The target is phosphoserine transaminase from Bacteroidota.

Target sequence: MPISQASFVGGVQEMEKRNEEKGRTLYNEIDTNPLFKGTTAVEDRSLMNPTFVMNKPEMENEFAKFAEEQGLNGILGHRSVGGFRTSTYNAMPLESVQHLVWVMQEFAKTHA

Starting minibinder sequence: GRAERRRRLAPITRAFDRELERARRTGRIDREALQRLFRLAAAEVPEAAEAEVRKFYKFFRLALRRGHLDSARYLFMQVVKRALQ

A model of the two together, with the target as the first chain:
């Protein structure tokens, strides 16, 4: 078997893999964190702009403030109709998604 | 000005990334070194951003105690961003 040249070539395939990892990372947290749930049926989910709500909607303002204090206001949007939308596509590094996941986990530790 | 702050921040950011690389490689986090680098970057922020950066520092220290290096770097880079606005 020839050495895979694709393993060290950048471009569209690597970008798609990173976007998929970001989406899976966030959706896994949305699905397993006791304070959050998704807003879209699993089979209809986009990996590009995950959305979620809180199981207790009255906590959304507090979570939004908690996330803002940790620098997430450029990634996470608190929607006027309730719930949150994230921007996880393309130039957003996985590090940023990992931070959002950690913030969700830390919030749950202190508010669950 | 901004150009001078960028010039001072560049070596701080490189040192921060070197410490993170070392921590990922060795499994040992030099929290004191990373905190010193954070504070050096924080010294470059305008007065208007100081309160926000104090909150970033609080959570940065928590991330270091938990060993969550991705969050530590994220928060450090938010400080750099504020210093270069």

All structures and binding effects described here are inferred by computation, not measured.

The first design introduces K55R+F56L+H68N+R73F into the starting binder, and the modelled interaction gets much weaker. Originally, binder Lys55 and Arg73 form salt bridges with target Glu69 and Glu95, respectively. Binder Phe56 lies against target Glu69, Gln70 and Gly71, and binder His68 touches target Trp102. The variant cannot be placed reliably on the target, and no single replacement can be blamed. The starting sequence remains the current lead.

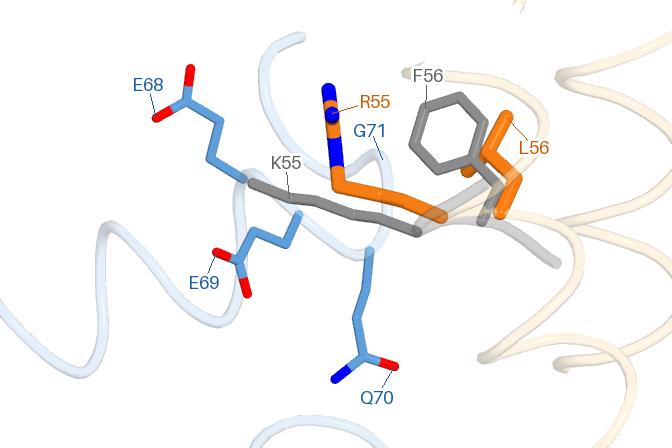
F56L and K55R near target Glu69, Gln70 and Gly71, with old side chains gray, new ones orange and target residues blue. The close-ups each come from a single predicted structure, whose polar contacts are dashed; the discussion ignores those that don't recur across predictions.

With F56K alone, the modelled interaction weakens. The aromatic ring on binder helix 3 that covers target Glu69 to Gly71 gives way to a flexible, charged chain. Lysine could in principle pair with the glutamate, but no dependable binding geometry emerges, which suggests that the ring's broad surface is worth more here than a complementary charge.

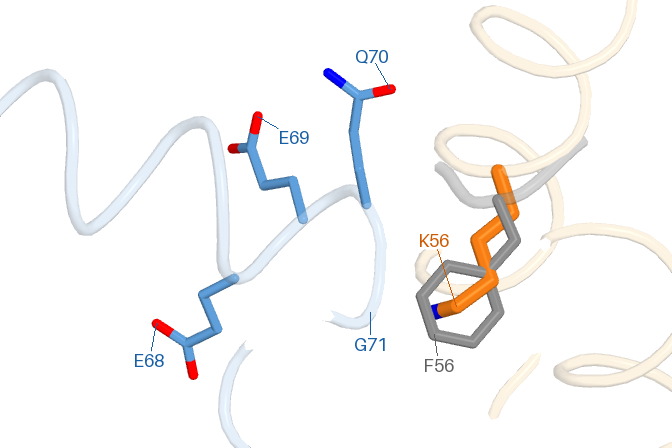
F56K beside target Glu68, Glu69, Gln70 and Gly71.

The replacement S71D also gives a weaker modelled interaction. Ser71, on binder helix 4, hydrogen-bonds to target His99 and nestles against both that residue and target Trp102. The position of the aspartate is uncertain, but a larger, charged group is probably costly to bury beside these rings.

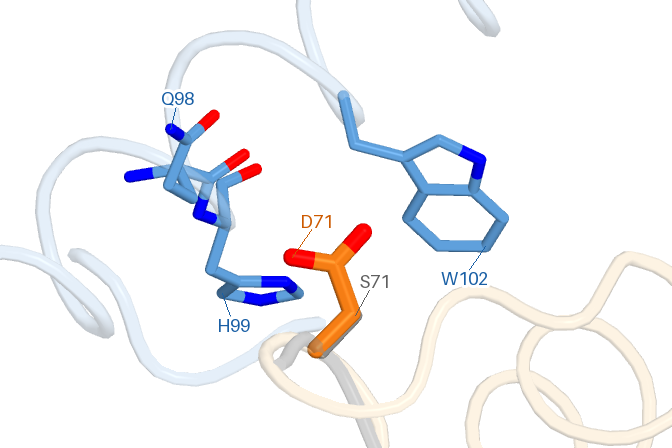
S71D overlaid on the current lead's pose, near target Gln98, His99 and Trp102.

R66F makes the modelled interaction much weaker. Arg66, on binder helix 3, sits close to target Lys109, so removing its positive charge might be expected to relieve repulsion. Yet the phenylalanine variant has no well-defined placement. One reading is that a bulky, nonpolar ring is a poor partner for the charged surface around target Glu106 and Lys109.

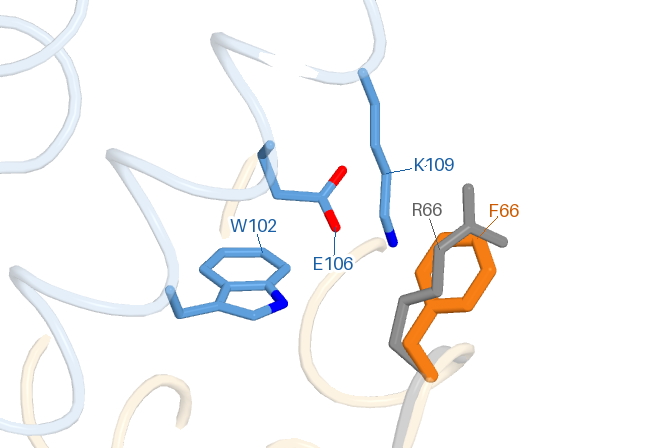
R66F overlaid on the current lead's pose, near target Trp102, Glu106 and Lys109.

When the binder takes A63F, the modelled interaction weakens sharply. The methyl group of Ala63, on binder helix 3, rests against target Trp102. Aromatic rings can pack well together, but only where there is room. No convincing complex is predicted, plausibly because phenylalanine overfills the space that alanine occupies.

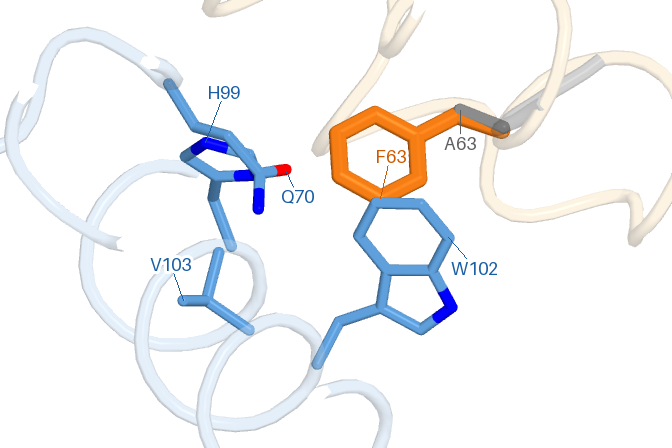
A63F superimposed on the current lead's pose, among target Gln70, His99, Trp102 and Val103.

With F59Y, the modelled interaction gets stronger. Phe59, on binder helix 3, contacts target Phe66, Glu69 and Gln70. Tyrosine preserves this packing and adds a hydrogen bond to target Glu69. The gain likely comes from placing a hydroxyl near a polar partner without giving up the ring. This design becomes the current lead, and Tyr59 is carried forward.

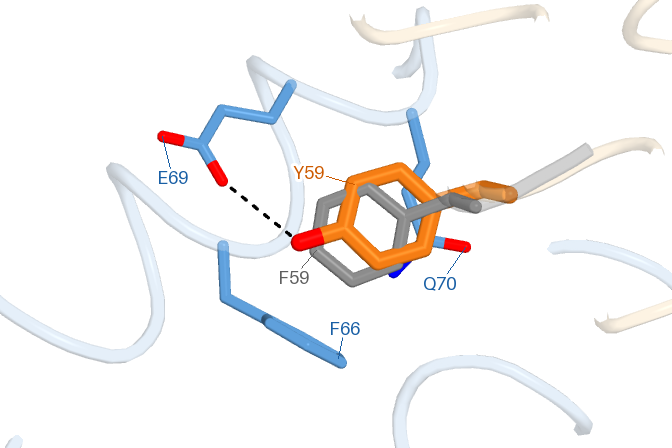
F59Y beside target Phe66, Glu69 and Gln70.

The combination E21V+F56W+L62F+A63F leaves the modelled interaction much weaker. Glu21, on binder helix 1, has no persistent contact with the target. The other replacements enlarge binder side chains that do: Phe56 against target Glu69 to Gly71, and Leu62 and Ala63 against target Trp102. The new arrangement is unresolved. A63F is damaging by itself and may be explanation enough, so little can be concluded about its companions.

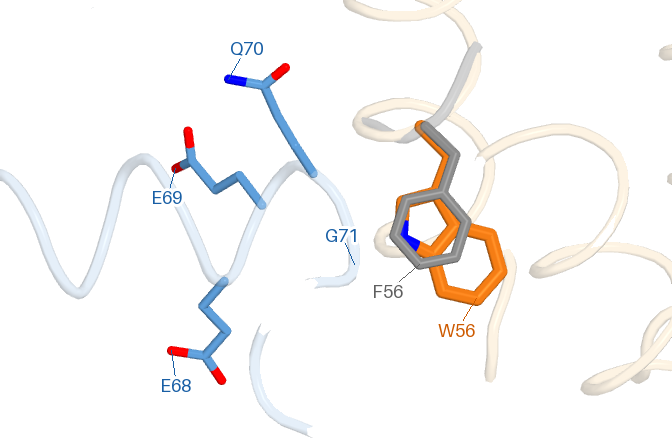
F56W overlaid on the current lead's pose, near target Glu69, Gln70 and Gly71.

After Y74F, the modelled interaction is essentially unchanged. Tyr74, on binder helix 4, lies among target Gly71, Leu72, Ile75, Ser96 and His99, and hydrogen-bonds to the backbone of that glycine. Phenylalanine gives up the bond, keeps the packing and also touches target Glu95. Elsewhere, a salt bridge that the current lead makes between binder Arg66 and target Glu106 disappears. The hydroxyl seems dispensable, but the replacement brings no advantage and is not adopted here.

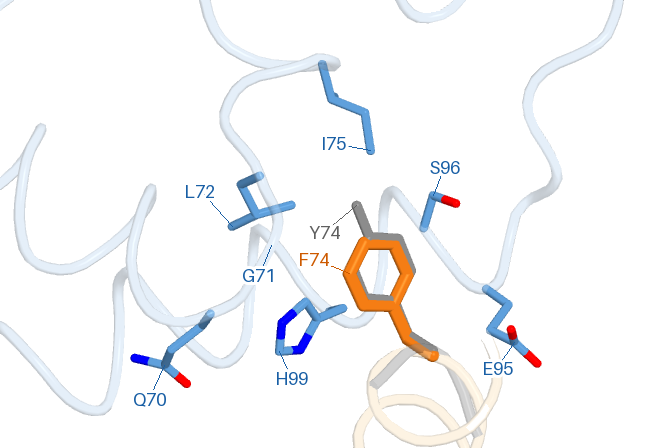
Y74F among target Gly71, Leu72, Ile75, Glu95, Ser96 and His99.

H68N weakens the modelled interaction greatly. His68 sits in the loop between binder helices 3 and 4 and leans on target Trp102. Asparagine touches the same residue, so the contacts alone do not explain the loss. The histidine ring may offer a better packing surface or help shape the loop.

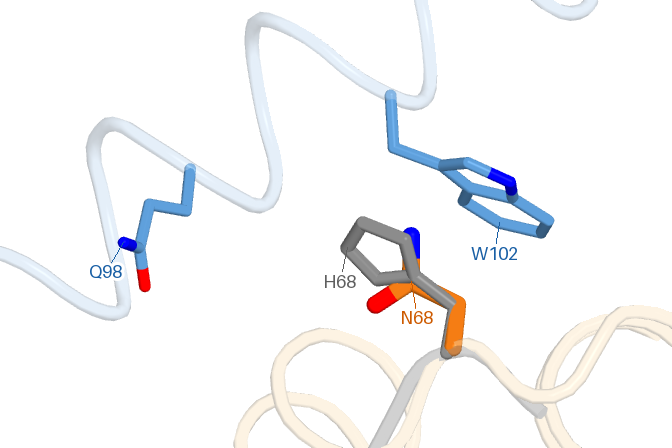
H68N beside target Gln98 and Trp102.

In the design K55Y+F56N+R73I+Y74A, the modelled interaction is much weaker. Replacing binder Lys55 and Arg73 removes the charges that pair with target Glu69 and Glu95, while replacing binder Phe56 and Tyr74 removes the rings around target Gly71. No trustworthy placement remains, and the cost of lost packing cannot be separated from that of lost charge pairing.

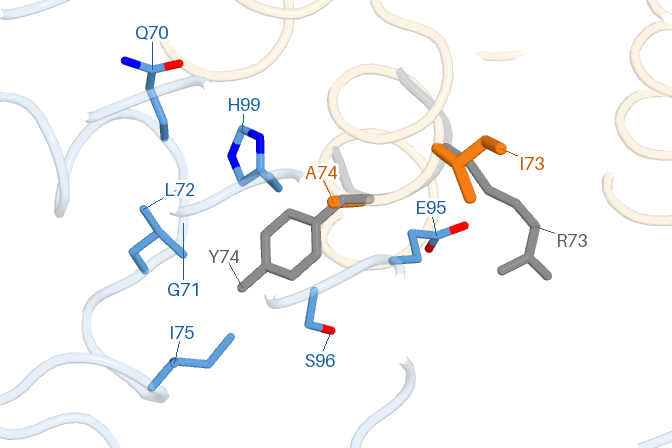
Y74A and R73I overlaid on the current lead's pose, near target Gly71, Ile75, Glu95 and His99.

K55R+L62Q+R66V+L75Q produces a far weaker modelled interaction. Binder position 55 stays positive, but valine at 66 cannot reproduce the salt bridge to target Glu106. Polar amides also replace binder Leu62, which meets target Trp102, and binder Leu75, which meets target Gln70 and His99. Loss of hydrophobic packing is a reasonable suspect, although the binding geometry is too uncertain to single out a cause.

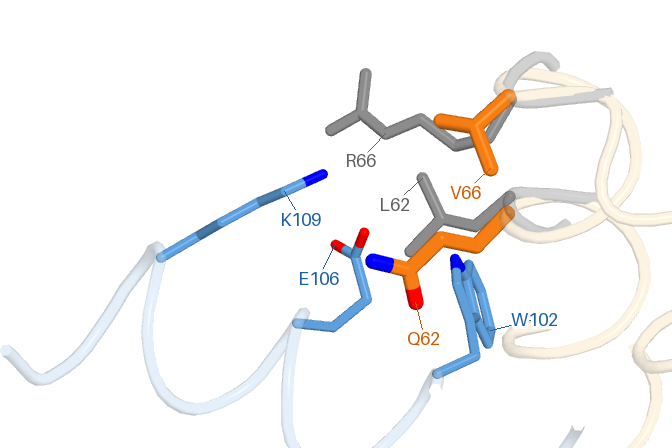
R66V and L62Q superimposed on the current lead's pose, near target Trp102, Glu106 and Lys109.

With L75W, the modelled interaction becomes much weaker. Leu75, on binder helix 4, fits against target Gln70 and His99. Tryptophan offers more hydrophobic surface, but its indole is large and rigid, and the variant finds no clear seat on the target. Shape and size probably matter here as well as hydrophobicity.

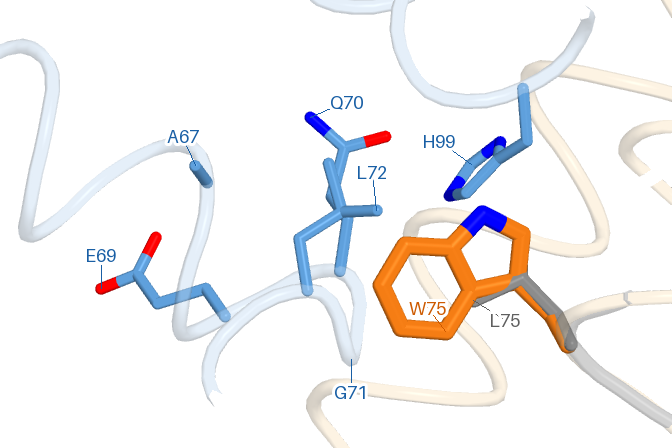
L75W overlaid on the current lead's pose, near target Gln70, Gly71, Leu72 and His99.

Combining Y59F+L62R+R73G+Y74L weakens the modelled interaction severely. The binder loses the hydroxyl that bonds to target Glu69 and the arginine that pairs with target Glu95. It also brings a charge toward target Trp102 and gives up the ring beside target Ile75 and His99, while glycine may loosen its helix 4. The new contacts cannot be assigned with confidence, and any of these changes could contribute.

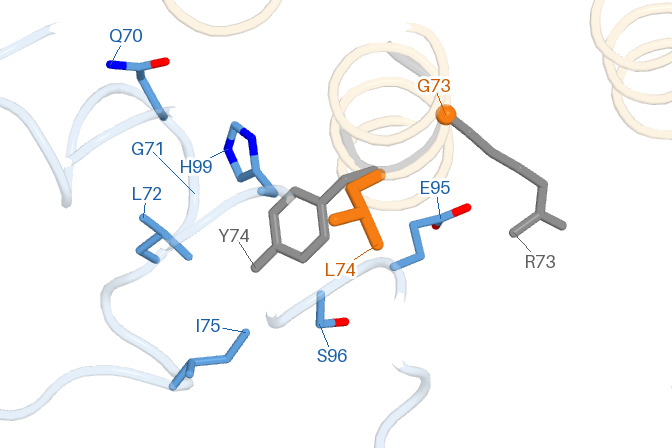
Y74L and R73G overlaid on the current lead's pose, near target Gly71, Ile75, Glu95 and His99.

The single replacement F56S makes the modelled interaction much weaker. Serine is too short to cover target Glu69, Gln70 and Gly71 as phenylalanine does, and the predicted complex is poorly defined. Both a long, charged residue and a small, polar one have now fared worse at binder position 56, which points to a need for substantial nonpolar surface.

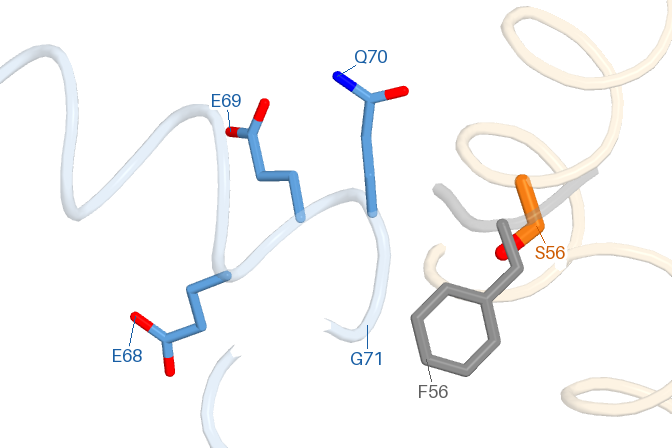
F56S beside target Glu68, Glu69, Gln70 and Gly71.

A63D yields a far weaker modelled interaction. It puts a carboxylate where the binder's methyl group meets target Trp102, and no reliable bound arrangement results. Aspartate and phenylalanine differ greatly in chemistry, but both are larger than alanine, so limited space is the simplest shared explanation. Burying a charge may add to the penalty.

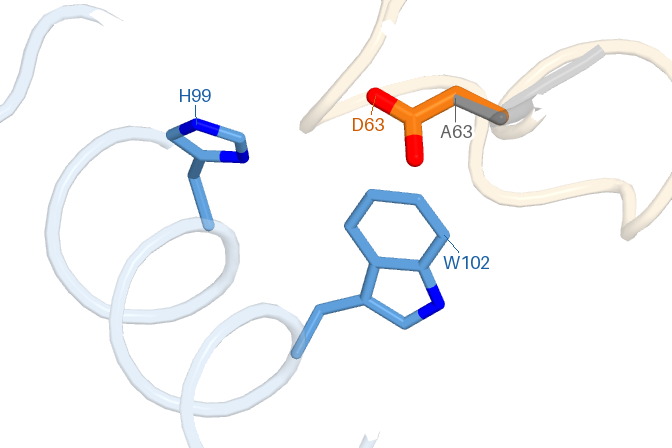
A63D superimposed on the current lead's pose, near target His99 and Trp102.

With Y74T, the modelled interaction gets much weaker. Binder Tyr74 spans target Gly71, Leu72, Ile75, Ser96 and His99, and with the short threonine in its place the binder's position is uncertain. Since phenylalanine is tolerated without the hydrogen bond to target Gly71, loss of the ring is the likelier cause.

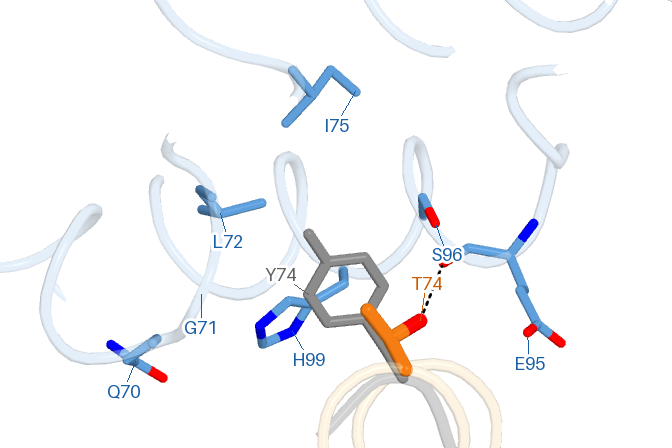
Y74T among target Gly71, Leu72, Ile75, Ser96 and His99.

R66Q strengthens the modelled interaction. In the current lead, binder Arg66 forms a salt bridge with target Glu106 but also approaches the like charge of target Lys109. Glutamine is neutral and hydrogen-bonds to target Trp102 and Glu106. It appears to remove the repulsion while still satisfying polar partners. This would also account for the R66F result, since phenylalanine removes the charge but cannot make such bonds. The current lead now carries F59Y+R66Q.

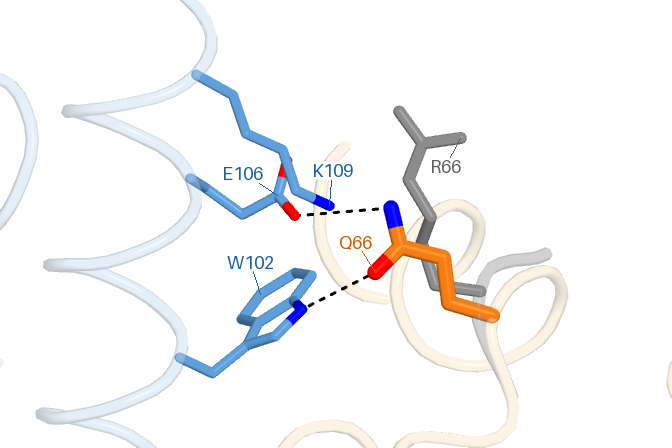
R66Q beside target Trp102, Glu106 and Lys109.

Adding I29V+R54E+D70V+Y74F makes the modelled interaction stronger. Binder positions 29, in a loop, and 54, on helix 3, make no lasting target contact before or after. On binder helix 4, Asp70 touches target Gln98 and the similarly charged Glu95, whereas valine touches only Glu95. Binder Phe74 keeps most of the tyrosine's packing, losing the contact with target Leu72 and the backbone hydrogen bond. Binder Arg73 also loses its packing and salt bridge with target Glu95. Relief of repulsion at position 70 is a plausible source of the gain, but no design isolates it. All four replacements enter the current lead.

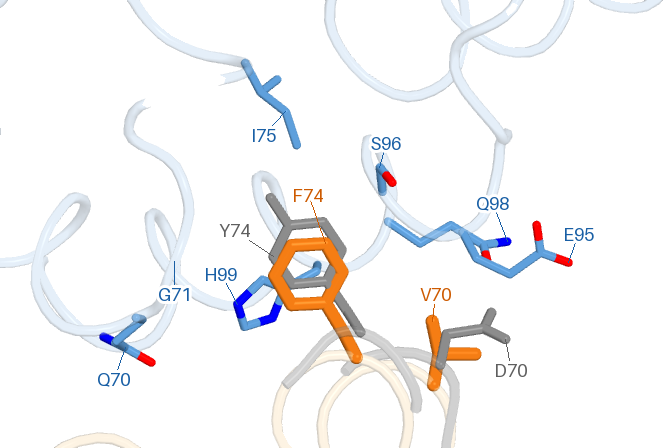
Y74F and D70V near target Gly71, Ile75, Glu95, Gln98 and His99.

With Y59S+H68W+L75H+Q78Y, the modelled interaction weakens greatly. Serine removes the binder ring that meets target Phe66 and Gln70, and tryptophan adds bulk beside target Trp102. On binder helix 4, histidine brings polarity toward target Gln70 and His99, and tyrosine replaces a glutamine that touches target Gly71. The complex is ill defined, and the individual effects cannot be separated.

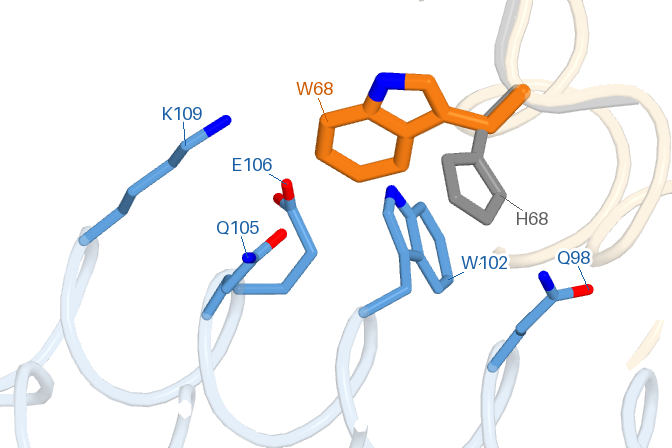
H68W overlaid on the current lead's pose, near target Gln98, Trp102, Gln105 and Glu106.

The best design overall carries I29V+R54E+F59Y+R66Q+D70V+Y74F. Its modelled interaction is much stronger than that of the starting binder, and its interface is predicted with confidence.

Final minibinder sequence: GRAERRRRLAPITRAFDRELERARRTGRVDREALQRLFRLAAAEVPEAAEAEVEKFYKYFRLALRQGHLVSARFLFMQVVKRALQ

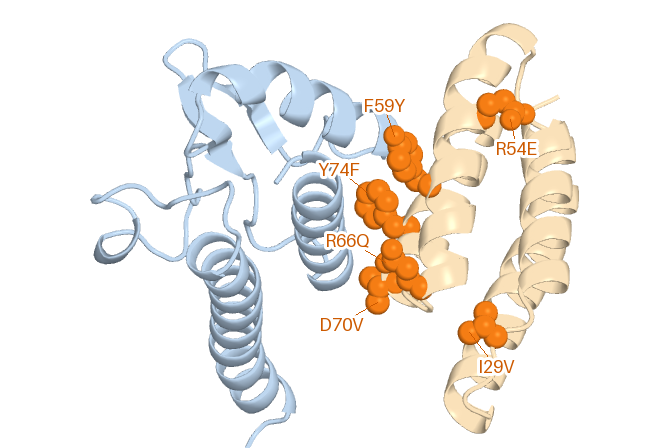
The whole final complex, with the target pale blue, the binder pale orange and side chains that differ from the start as orange spheres.

Against this target, the predictions favor aromatic rings at binder positions 56, 59 and 74, around target Glu69 to Gly71. Tyrosine is preferred at 59, although its hydrogen bond to target Glu69 is absent from the final model, while either tyrosine or phenylalanine serves at 74. Around target His99 and Trp102, they favor small side chains at binder positions 63 and 71, histidine at 68 and leucine at 75. Binder Leu62 also packs there, and binder Lys55 pairs with target Glu69, but neither is tested alone.

Near the target's charges, the favored binder residues are a neutral, hydrogen-bonding glutamine at 66 and, less certainly, an uncharged valine at 70. The predictions argue against small polar residues at 56 or 74, lysine at 56, aspartate at 63 or 71, asparagine at 68, and bulky rings at 63, 66 or 75.